The target was a PaaA-like N-terminal domain-containing protein from Rhizobium.

Target sequence: MHYFKPSLKRSHQVFVAGDGSIWIGKDSGKSKKIIQSPPPWVTGLVSKLDGEHTIPRILSELKSERYDLTKCDVQDFVSALAGCGLIEES

Starting nanobody, numbered sequentially along the chain: QVQLQESGGGLVQAGGSLRLSCVASGRISSNSENVWFRQAPGKERKFVAAIQRGNTKYAESVKGRFTISRDNAKNTVHLQMNSLKPEDTAVYYCHSFSWSTLDSYWGKGTQVTVSS

Predicted structure:
């Protein structure tokens, strides 16, 4: 599964807790997915799932922030979120 | 379900060395990232080092002093800590993060205390 410009569903909000956990859920207050205390570059990755960044650009920007990720890491992450119903269909 | 257990913590004088180990009790996916975090009393947990498929990453405060490595045959991750300083005093946590499932697994932590 390949995404051109992956985007989180706009019906969902992202909240980053003090321990670095990432909550992605609808405005009704129900959590759809909790990513518990992920490595620090995951927050930056999530912030780029806005429908405006290609996967190569996401990689390039994270590498410029000193995060050495692979294309497969980004694709696997997006696919995991899509499996949870959190990614806009293109 | 993966369970992680740290060992190798203890009390050491400044300038000394310790080697931490983290043993996983389950299968860890090949794209999982193994991470060491540390937490000093009254402070937030902070990133120390990570390894994924042989690629290593380090917090700036530990570069040149700490080395992370993985022994896939023993399902074990190590953190070699050299030139220890009192500010390295913390509970050190082993962590595994799956890029495929977005699941996190944590060890219970091991205390490292560096005396001046």
């Amino acid at each position: 599964m390949h995404y051109f410009k992956p985007s989180l569903k706009r019906s969902h909000q992202v909240f980053v807790a003090g321990d670095g956990s990432i909550w992605i859920g609808k405005d009704s207050g129900k959590s759809k997915k909790i990513i518990q205390s992920p490595p620090p570059w995951v927050t930056g990755l999530v912030s780029k799932l806005d429908g405006e960044h290609t996967i190569p650009r996401i990689l390039s920007e994270l590498k410029s922030e000193r995060y050495d990720l692979t294309k497969c890491d980004v694709q696997d992450f997006v696919s995991a979120l899509a499996g949870c119903g959190l990614i806009e269909e293109s | 379900q993966v369970q992680l257990q740290e060992s190798g913590g203890g009390l050491v004088q400044a300038g000394g060395s310790l080697r931490l180990s983290c043993v996983a009790s389950g299968r860890i996916s090949s794209n999982s990232e193994n991470v060491w975090f540390r937490q000093a009393p009254g402070k937030e947990r902070k990133f120390v080092a990570a390894i994924q498929r042989g690629n290593t990453k380090y917090a700036e405060s530990v570069k040149g002093r700490f080395t992370i490595s993985r022994d896939n045959a023993k399902n074990t991750v190590h953190l070699q800590m050299n030139s220890l300083k009192p500010e390295d005093t913390a509970v050190y946590y082993c962590h595994s993060f799956s890029w495929s499932t977005l699941d996190s697994y944590w060890g219970k932590g091991t205390q490292v205390t560096v005396s001046s």

All structures were predicted, and every statement about binding rests on computed assessments of their interfaces rather than on measurement.

## Variant 1: His95Arg

His95, in the binder's CDR3, packed against target Pro39. Replacing it with arginine was predicted to be damaging. The variant had no reliable binding pose, possibly because a long, charged side chain was a poor substitute for a compact ring beside proline. The starting design remained the parent sequence.

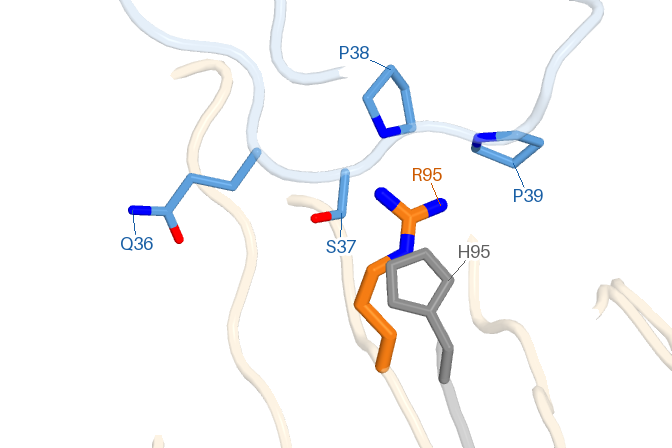
His95Arg near target Gln36, Ser37, Pro38 and Pro39, with the old side chain in gray, the new one in orange and target residues in blue. Only one of the repeated predictions is pictured each time, with dashes for its possible hydrogen bonds; the description keeps to bonds found in a majority of the models.

## Variant 2: Ser104Ala

Ser104 of CDR3 formed a hydrogen bond to the backbone of target Gln36. With alanine in its place, predicted affinity decreased, and the complex could not be modelled with confidence. Alanine is essentially serine without its hydroxyl, which suggested that this small polar group helped secure the binder to the target loop.

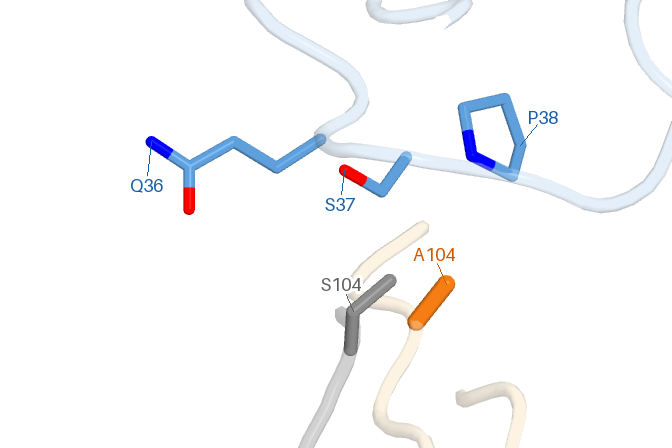
Ser104Ala beside target Gln36, Ser37 and Pro38.

## Variant 3: Arg53Lys

Arg53, in CDR2, made no persistent contact with the target. Lysine was predicted to be tolerated. It likewise found no regular partner, so exchanging one long, positive side chain for another probably mattered little. Like any neutral substitution, it was not carried forward.

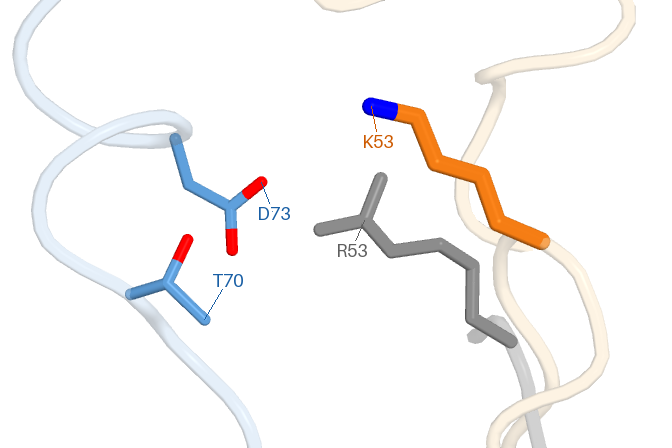
Arg53Lys with target Thr70 and Asp73.

## Variant 4: Ser104Phe

Here phenylalanine replaced the binder serine that hydrogen-bonded to the backbone of target Gln36. The substitution was predicted to be damaging and left the pose uncertain. Like alanine, phenylalanine lacks a hydroxyl, and its ring may also have crowded the target loop.

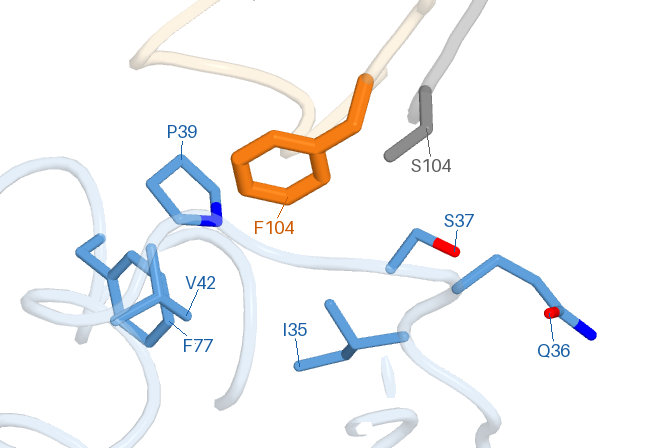
Ser104Phe among target Ile35, Gln36, Ser37, Pro39, Val42 and Phe77.

## Variant 5: Leu102Ile

Leu102 of CDR3 lay against target Lys33 and Ile35 in a strand, and Phe77, Ala80 and Leu81 in a helix. Isoleucine left predicted affinity essentially unchanged. It kept the same neighbors, as might be expected of a leucine isomer, and added a backbone hydrogen bond to target Lys33. The pose shifted: binder Asp103 formed a salt bridge with that lysine, while binder Ala50 and Ser104 packed against target Tyr67 and Gln36, respectively. These additions brought no net benefit.

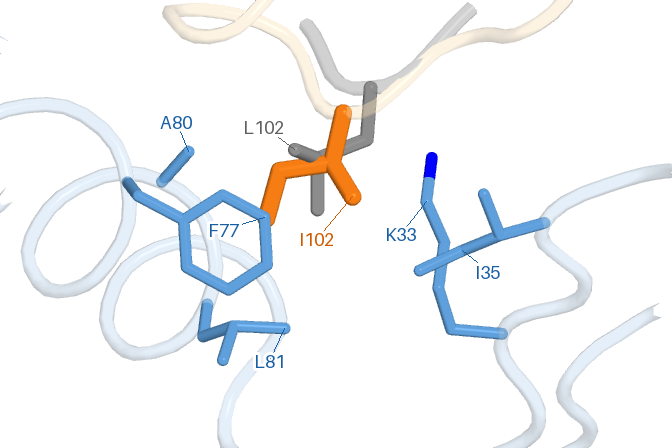
Leu102Ile with target Lys33, Ile35, Phe77, Ala80 and Leu81.

## Variant 6: Ser104Tyr

Tyrosine was substituted for binder Ser104, the hydrogen-bond partner of the target's Gln36 backbone. Predicted affinity fell, and no dependable pose emerged. Although tyrosine has a hydroxyl, it sits at the far end of a large ring and probably could not occupy the place of the serine hydroxyl.

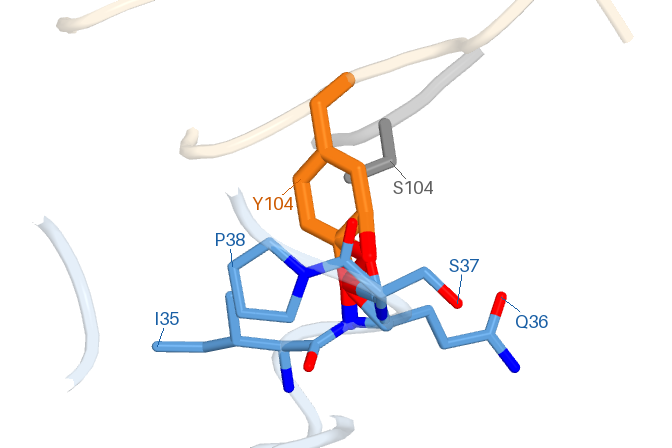
Ser104Tyr near target Ile35, Gln36, Ser37 and Pro38.

## Variant 7: Ser100Phe

Ser100 lay in CDR3 but had no consistent contact with the target. Phenylalanine here was predicted to be damaging, and the binder could no longer be placed reliably. The contacts did not explain this result, although a bulky ring might have disturbed the shape of the loop.

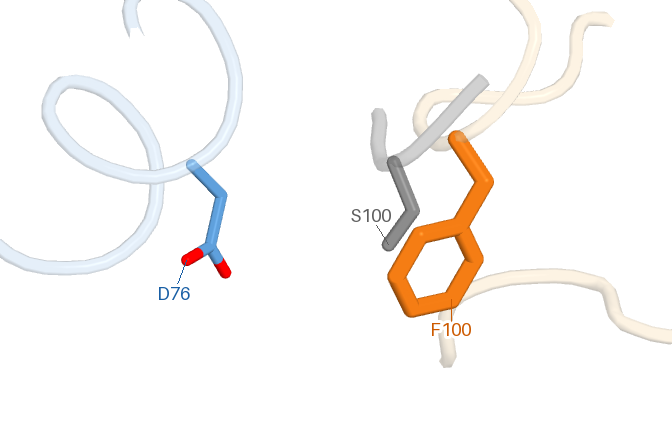
Ser100Phe with target Asp76.

## Variant 8: Lys57Gln

Lys57 of CDR2 rested against target Asp68. The change to glutamine was predicted to be tolerated. Gln57 preserved the packing and hydrogen-bonded to the Asp68 backbone, while binder Trp99 gained a backbone-to-backbone hydrogen bond with target Phe77. A positive charge at position 57 therefore appeared dispensable.

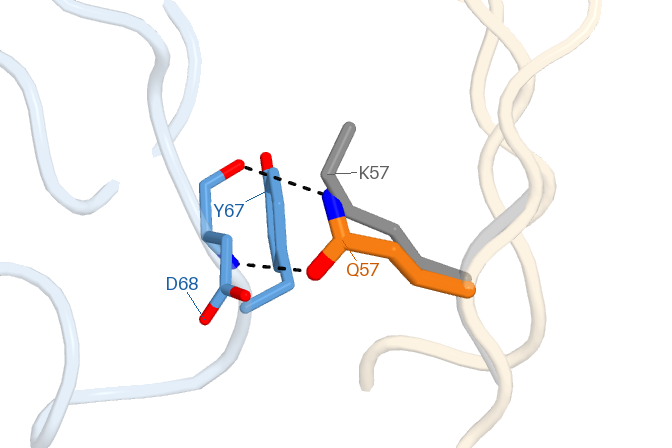
Lys57Gln near target Tyr67 and Asp68, with the old binder superimposed on the new pose.

## Variant 9: Thr101Ala

Thr101 of CDR3 only grazed target Lys33. Shortening it to alanine had no appreciable effect on predicted affinity. The contact remained just as marginal, suggesting that the threonine side chain had contributed little.

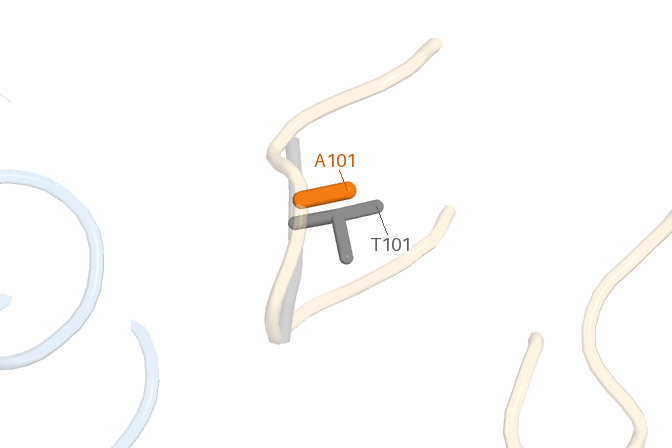
Thr101Ala, with no target residue close enough to be drawn.

## Variant 10: Phe97Asn

Phe97 of CDR3 packed against target Ile35, Pro38 and Pro39. Asparagine was predicted to be severely damaging, and the variant had no credible pose. Isoleucine and proline present nonpolar surfaces that an aromatic ring covers well. A smaller, polar amide probably could not replace this hydrophobic anchor.

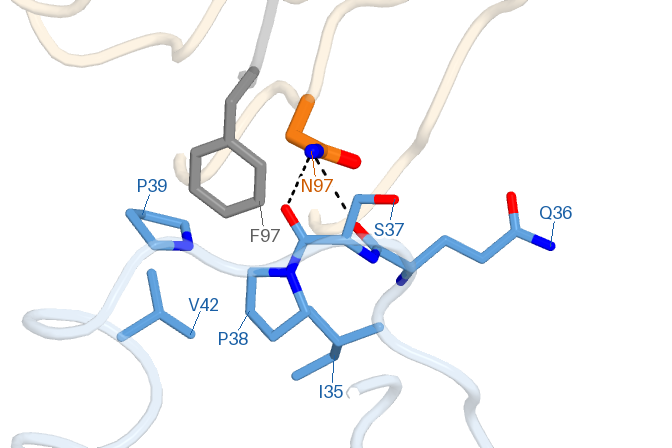
Phe97Asn among target Ile35, Gln36, Ser37, Pro38, Pro39 and Val42.

## Variant 11: Trp99Val

Trp99 of CDR3 contacted Trp41, Asp73 and Phe77 on the target's helices. Predicted affinity held steady with valine. The smaller residue reached the same partners, and binder Lys57 and Phe97 gained packing against target Tyr67 and Trp41, respectively. The site apparently accepted a nonpolar side chain without needing the full bulk of tryptophan.

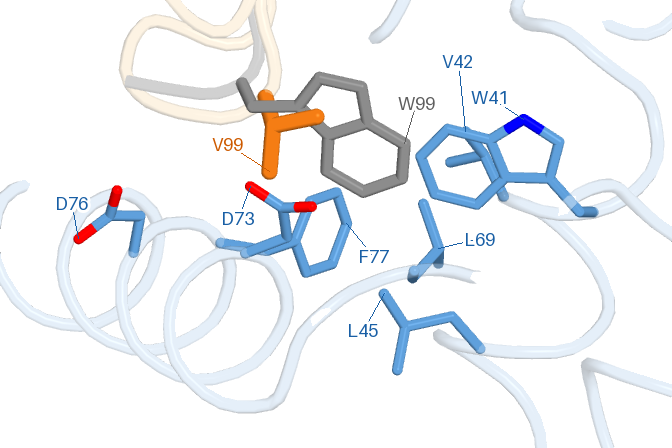
Trp99Val with target Trp41, Val42, Leu45, Leu69, Asp73, Asp76 and Phe77.

## Variant 12: Leu102Ala

Binder Leu102, which touched target Lys33, Ile35, Phe77, Ala80 and Leu81, was trimmed to alanine. Predicted affinity increased, and this variant became the parent sequence.

Ala102 retained packing only against Phe77, but its backbone hydrogen-bonded to target Lys33. As the pose shifted, binder Asp103 formed a salt bridge with that lysine, Trp99 gained a backbone-to-backbone hydrogen bond with target Phe77, and Ser104 packed against target Pro38. Binder Phe97 lost contact with target Pro39. Isoleucine had produced the same bonds to Lys33 without benefit, so those alone were an insufficient explanation. The smaller side chain may have let CDR3 as a whole settle more comfortably against the target.

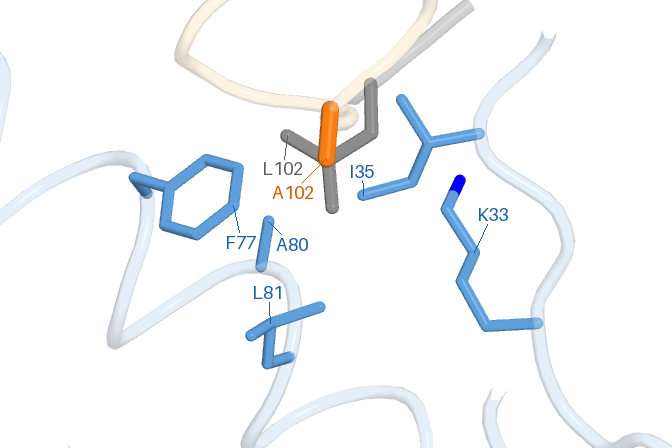
Leu102Ala with target Lys33, Ile35, Phe77, Ala80 and Leu81.

## Variant 13: Trp99Phe

In the new parent sequence, binder Trp99 packed against target Trp41, Leu45, Leu69, Asp73 and Phe77, and shared a backbone hydrogen bond with Phe77. Phenylalanine was predicted to be advantageous and was carried forward.

Phe99 kept the hydrogen bond and the packing against Trp41, Leu69 and Asp73, but no longer packed against Leu45 or Phe77. Binder Ser104 gained contact with target Ile35. A single ring may have fitted this largely nonpolar site better than the indole. Valine had been neutral, though in a different parent sequence, so smaller was not necessarily better.

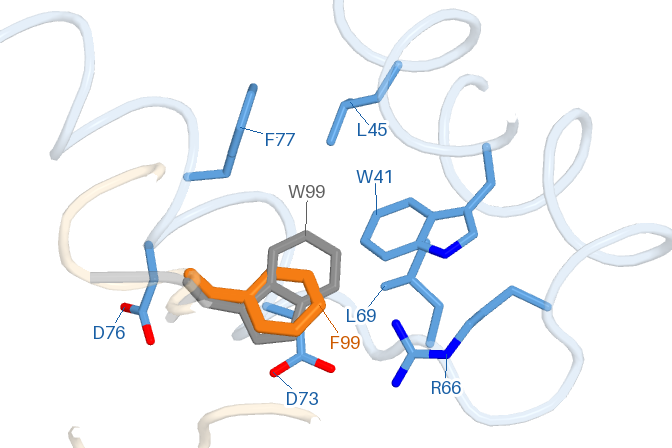
Trp99Phe among target Trp41, Leu45, Arg66, Leu69, Asp73, Asp76 and Phe77.

## Variant 14: Ala102Leu

Binder Ala102 touched target Phe77 and hydrogen-bonded through its backbone to target Lys33. Restoring leucine, now alongside Phe99, decreased predicted affinity.

Leucine recovered its broad packing against the target's strand and helix, and binder Phe37 gained contact with target Pro39. However, the backbone hydrogen bond disappeared, as did the salt bridge from binder Asp103 to target Lys33 and the packing of Ser104 against target Ile35 and Pro38. Bulk at position 102 seemed to cost the neighboring residues more than it contributed, and alanine was retained.

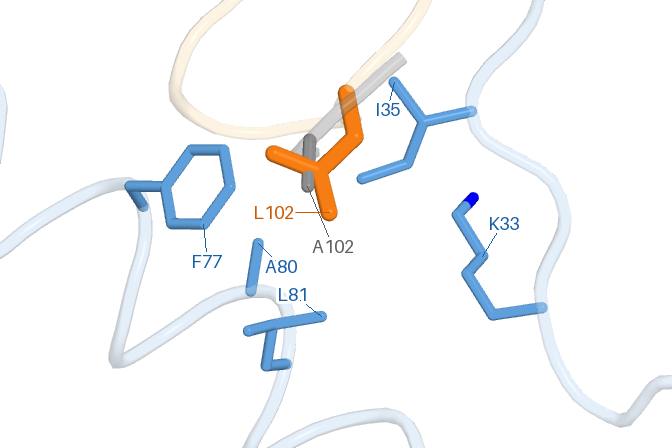
Ala102Leu with target Lys33, Ile35, Phe77, Ala80 and Leu81.

## Variant 15: Lys57Leu

Binder Lys57 now packed against target Tyr67. Leucine was predicted to be tolerated and made the same contact. The interaction probably relied on the hydrocarbon portion of lysine, which leucine could mimic. The parent sequence was unchanged.

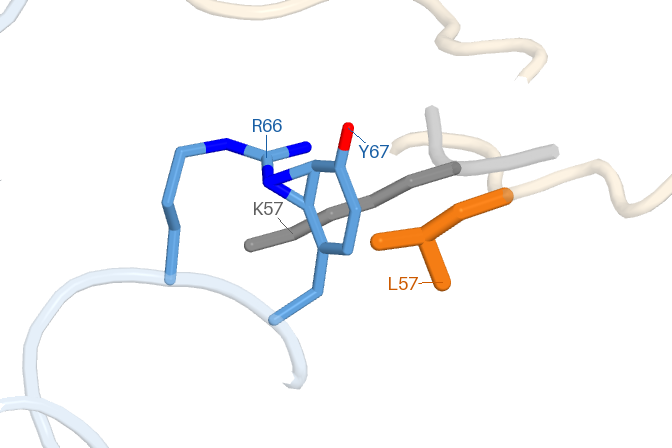
Lys57Leu beside target Arg66 and Tyr67.

## Variant 16: Glu33Arg

Glu33, in the binder's CDR1, formed a salt bridge with target Arg66. Reversing its charge with arginine was predicted to be advantageous, and the variant became the parent sequence.

In place of the salt bridge, Arg33 hydrogen-bonded to the Arg66 backbone and packed against target Tyr67. Binder Ser104 lost its contact with target Ile35. Arginine can donate hydrogen bonds to backbone carbonyls and lie along aromatic rings, and this combination may have held the target loop better than a salt bridge between flexible side chains.

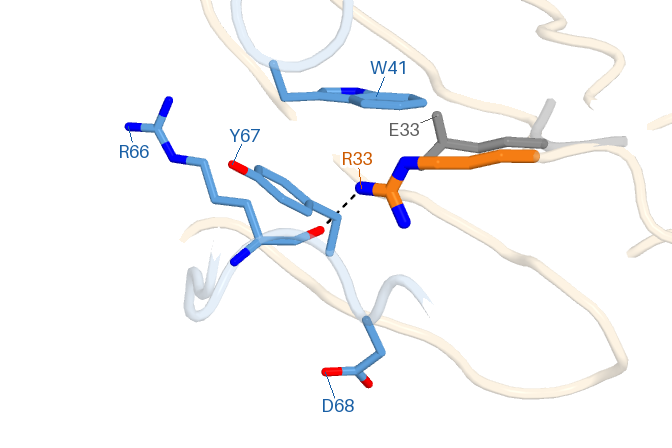
Glu33Arg near target Trp41, Arg66, Tyr67 and Asp68.

## Variant 17: Lys57Leu

With Arg33 in the binder, Lys57 packed against target Arg66 and formed a salt bridge with target Asp68. Leucine in this setting left predicted affinity about the same and was not adopted. It preserved the packing but lost the salt bridge, which evidently added little, perhaps because pairing the charges barely repaid the cost of removing their surrounding water.

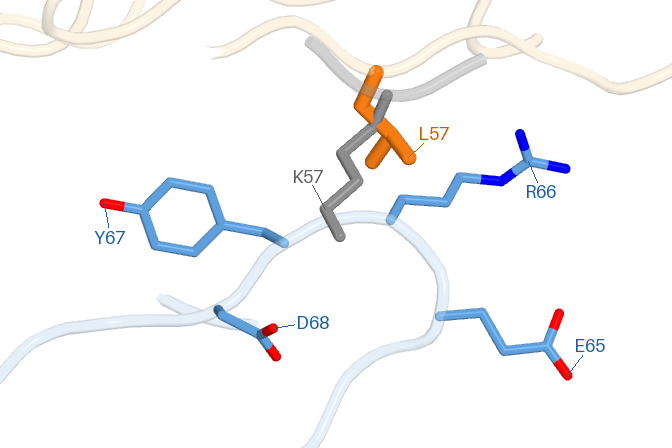
Lys57Leu with target Glu65, Arg66, Tyr67 and Asp68.

## Variant 18: Ser104Phe

Binder Ser104 now packed against target Gln36 and Pro38 as well as hydrogen-bonding to the Gln36 backbone. Phenylalanine caused a large decrease in predicted affinity, and the pose could not be established with confidence. As in the starting design, the ring probably removed a useful hydrogen bond while crowding the target loop.

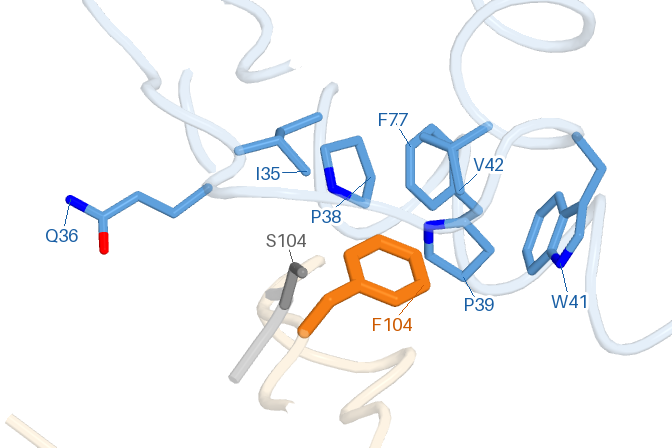
Ser104Phe among target Ile35, Gln36, Pro38, Pro39, Trp41, Val42 and Phe77.

## Variant 19: Ser104Gly

Glycine removed the side chain with which binder Ser104 engaged target Gln36 and Pro38. This substitution was predicted to be damaging, so serine was retained.

Gly104 formed a backbone-to-backbone hydrogen bond with Gln36, and the nearby contacts rearranged. Binder His95 and Asp103 hydrogen-bonded to the backbones of target Ser37 and Gln36, respectively, and Phe97 regained target Pro39. Meanwhile, hydrogen bonds were lost between binder Ala102 and target Lys33, and between binder Trp106 and target Ser37. Since alanine, phenylalanine and tyrosine had also fared worse, the position appeared to depend on both the small size and the hydroxyl of serine.

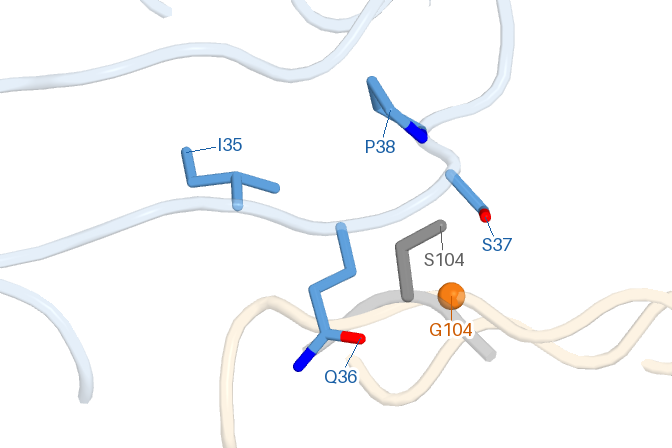
Ser104Gly beside target Ile35, Gln36, Ser37 and Pro38.

## The resulting design

The best design was Glu33Arg + Trp99Phe + Leu102Ala. Its interface was modelled with confidence, and its predicted affinity was far higher than that of the starting nanobody.

Final sequence: QVQLQESGGGLVQAGGSLRLSCVASGRISSNSRNVWFRQAPGKERKFVAAIQRGNTKYAESVKGRFTISRDNAKNTVHLQMNSLKPEDTAVYYCHSFSFSTADSYWGKGTQVTVSS

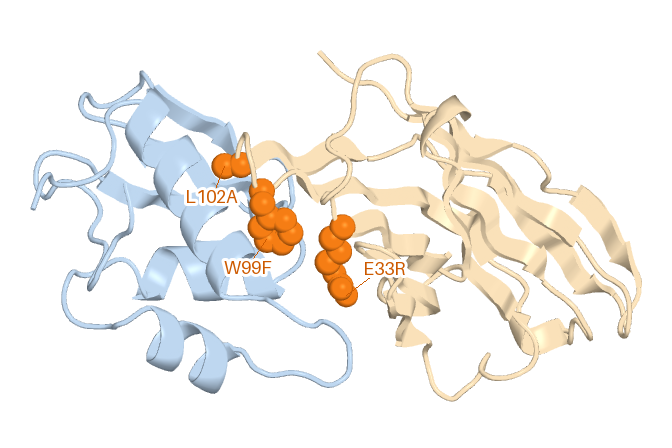
The final complex, with the target in pale blue, the binder in pale orange and side chains that differ from the start as orange spheres.

## What the predictions favored

CDR3 carried most of the interface. The predictions favored phenylalanine at binder position 97, finally against target Trp41, Val42 and Phe77, and at position 99, against target Trp41, Leu69 and Asp73. They favored the compact His95 beside target Pro39, and a small alanine at 102, where the binder's backbone and the adjacent Asp103 engaged target Lys33. At 104, serine was preferred to every alternative tried, probably for its hydrogen bond to the target's Gln36 backbone.

Outside CDR3, arginine was favored over glutamate at binder position 33, facing target Arg66 and Tyr67. Binder positions 53, 57 and 101 accepted the substitutions tried, although Arg53 formed a salt bridge with target Asp73 in the final model and was not varied in that setting.

The predictions argued against arginine at binder position 95, a small polar residue at 97, aromatic bulk at 100 or 104, and a return to leucine at 102. Overall, they favored nonpolar rings on the target's hydrophobic surface, small side chains along its strand and adjoining loop, and hydrogen bonds to its backbone.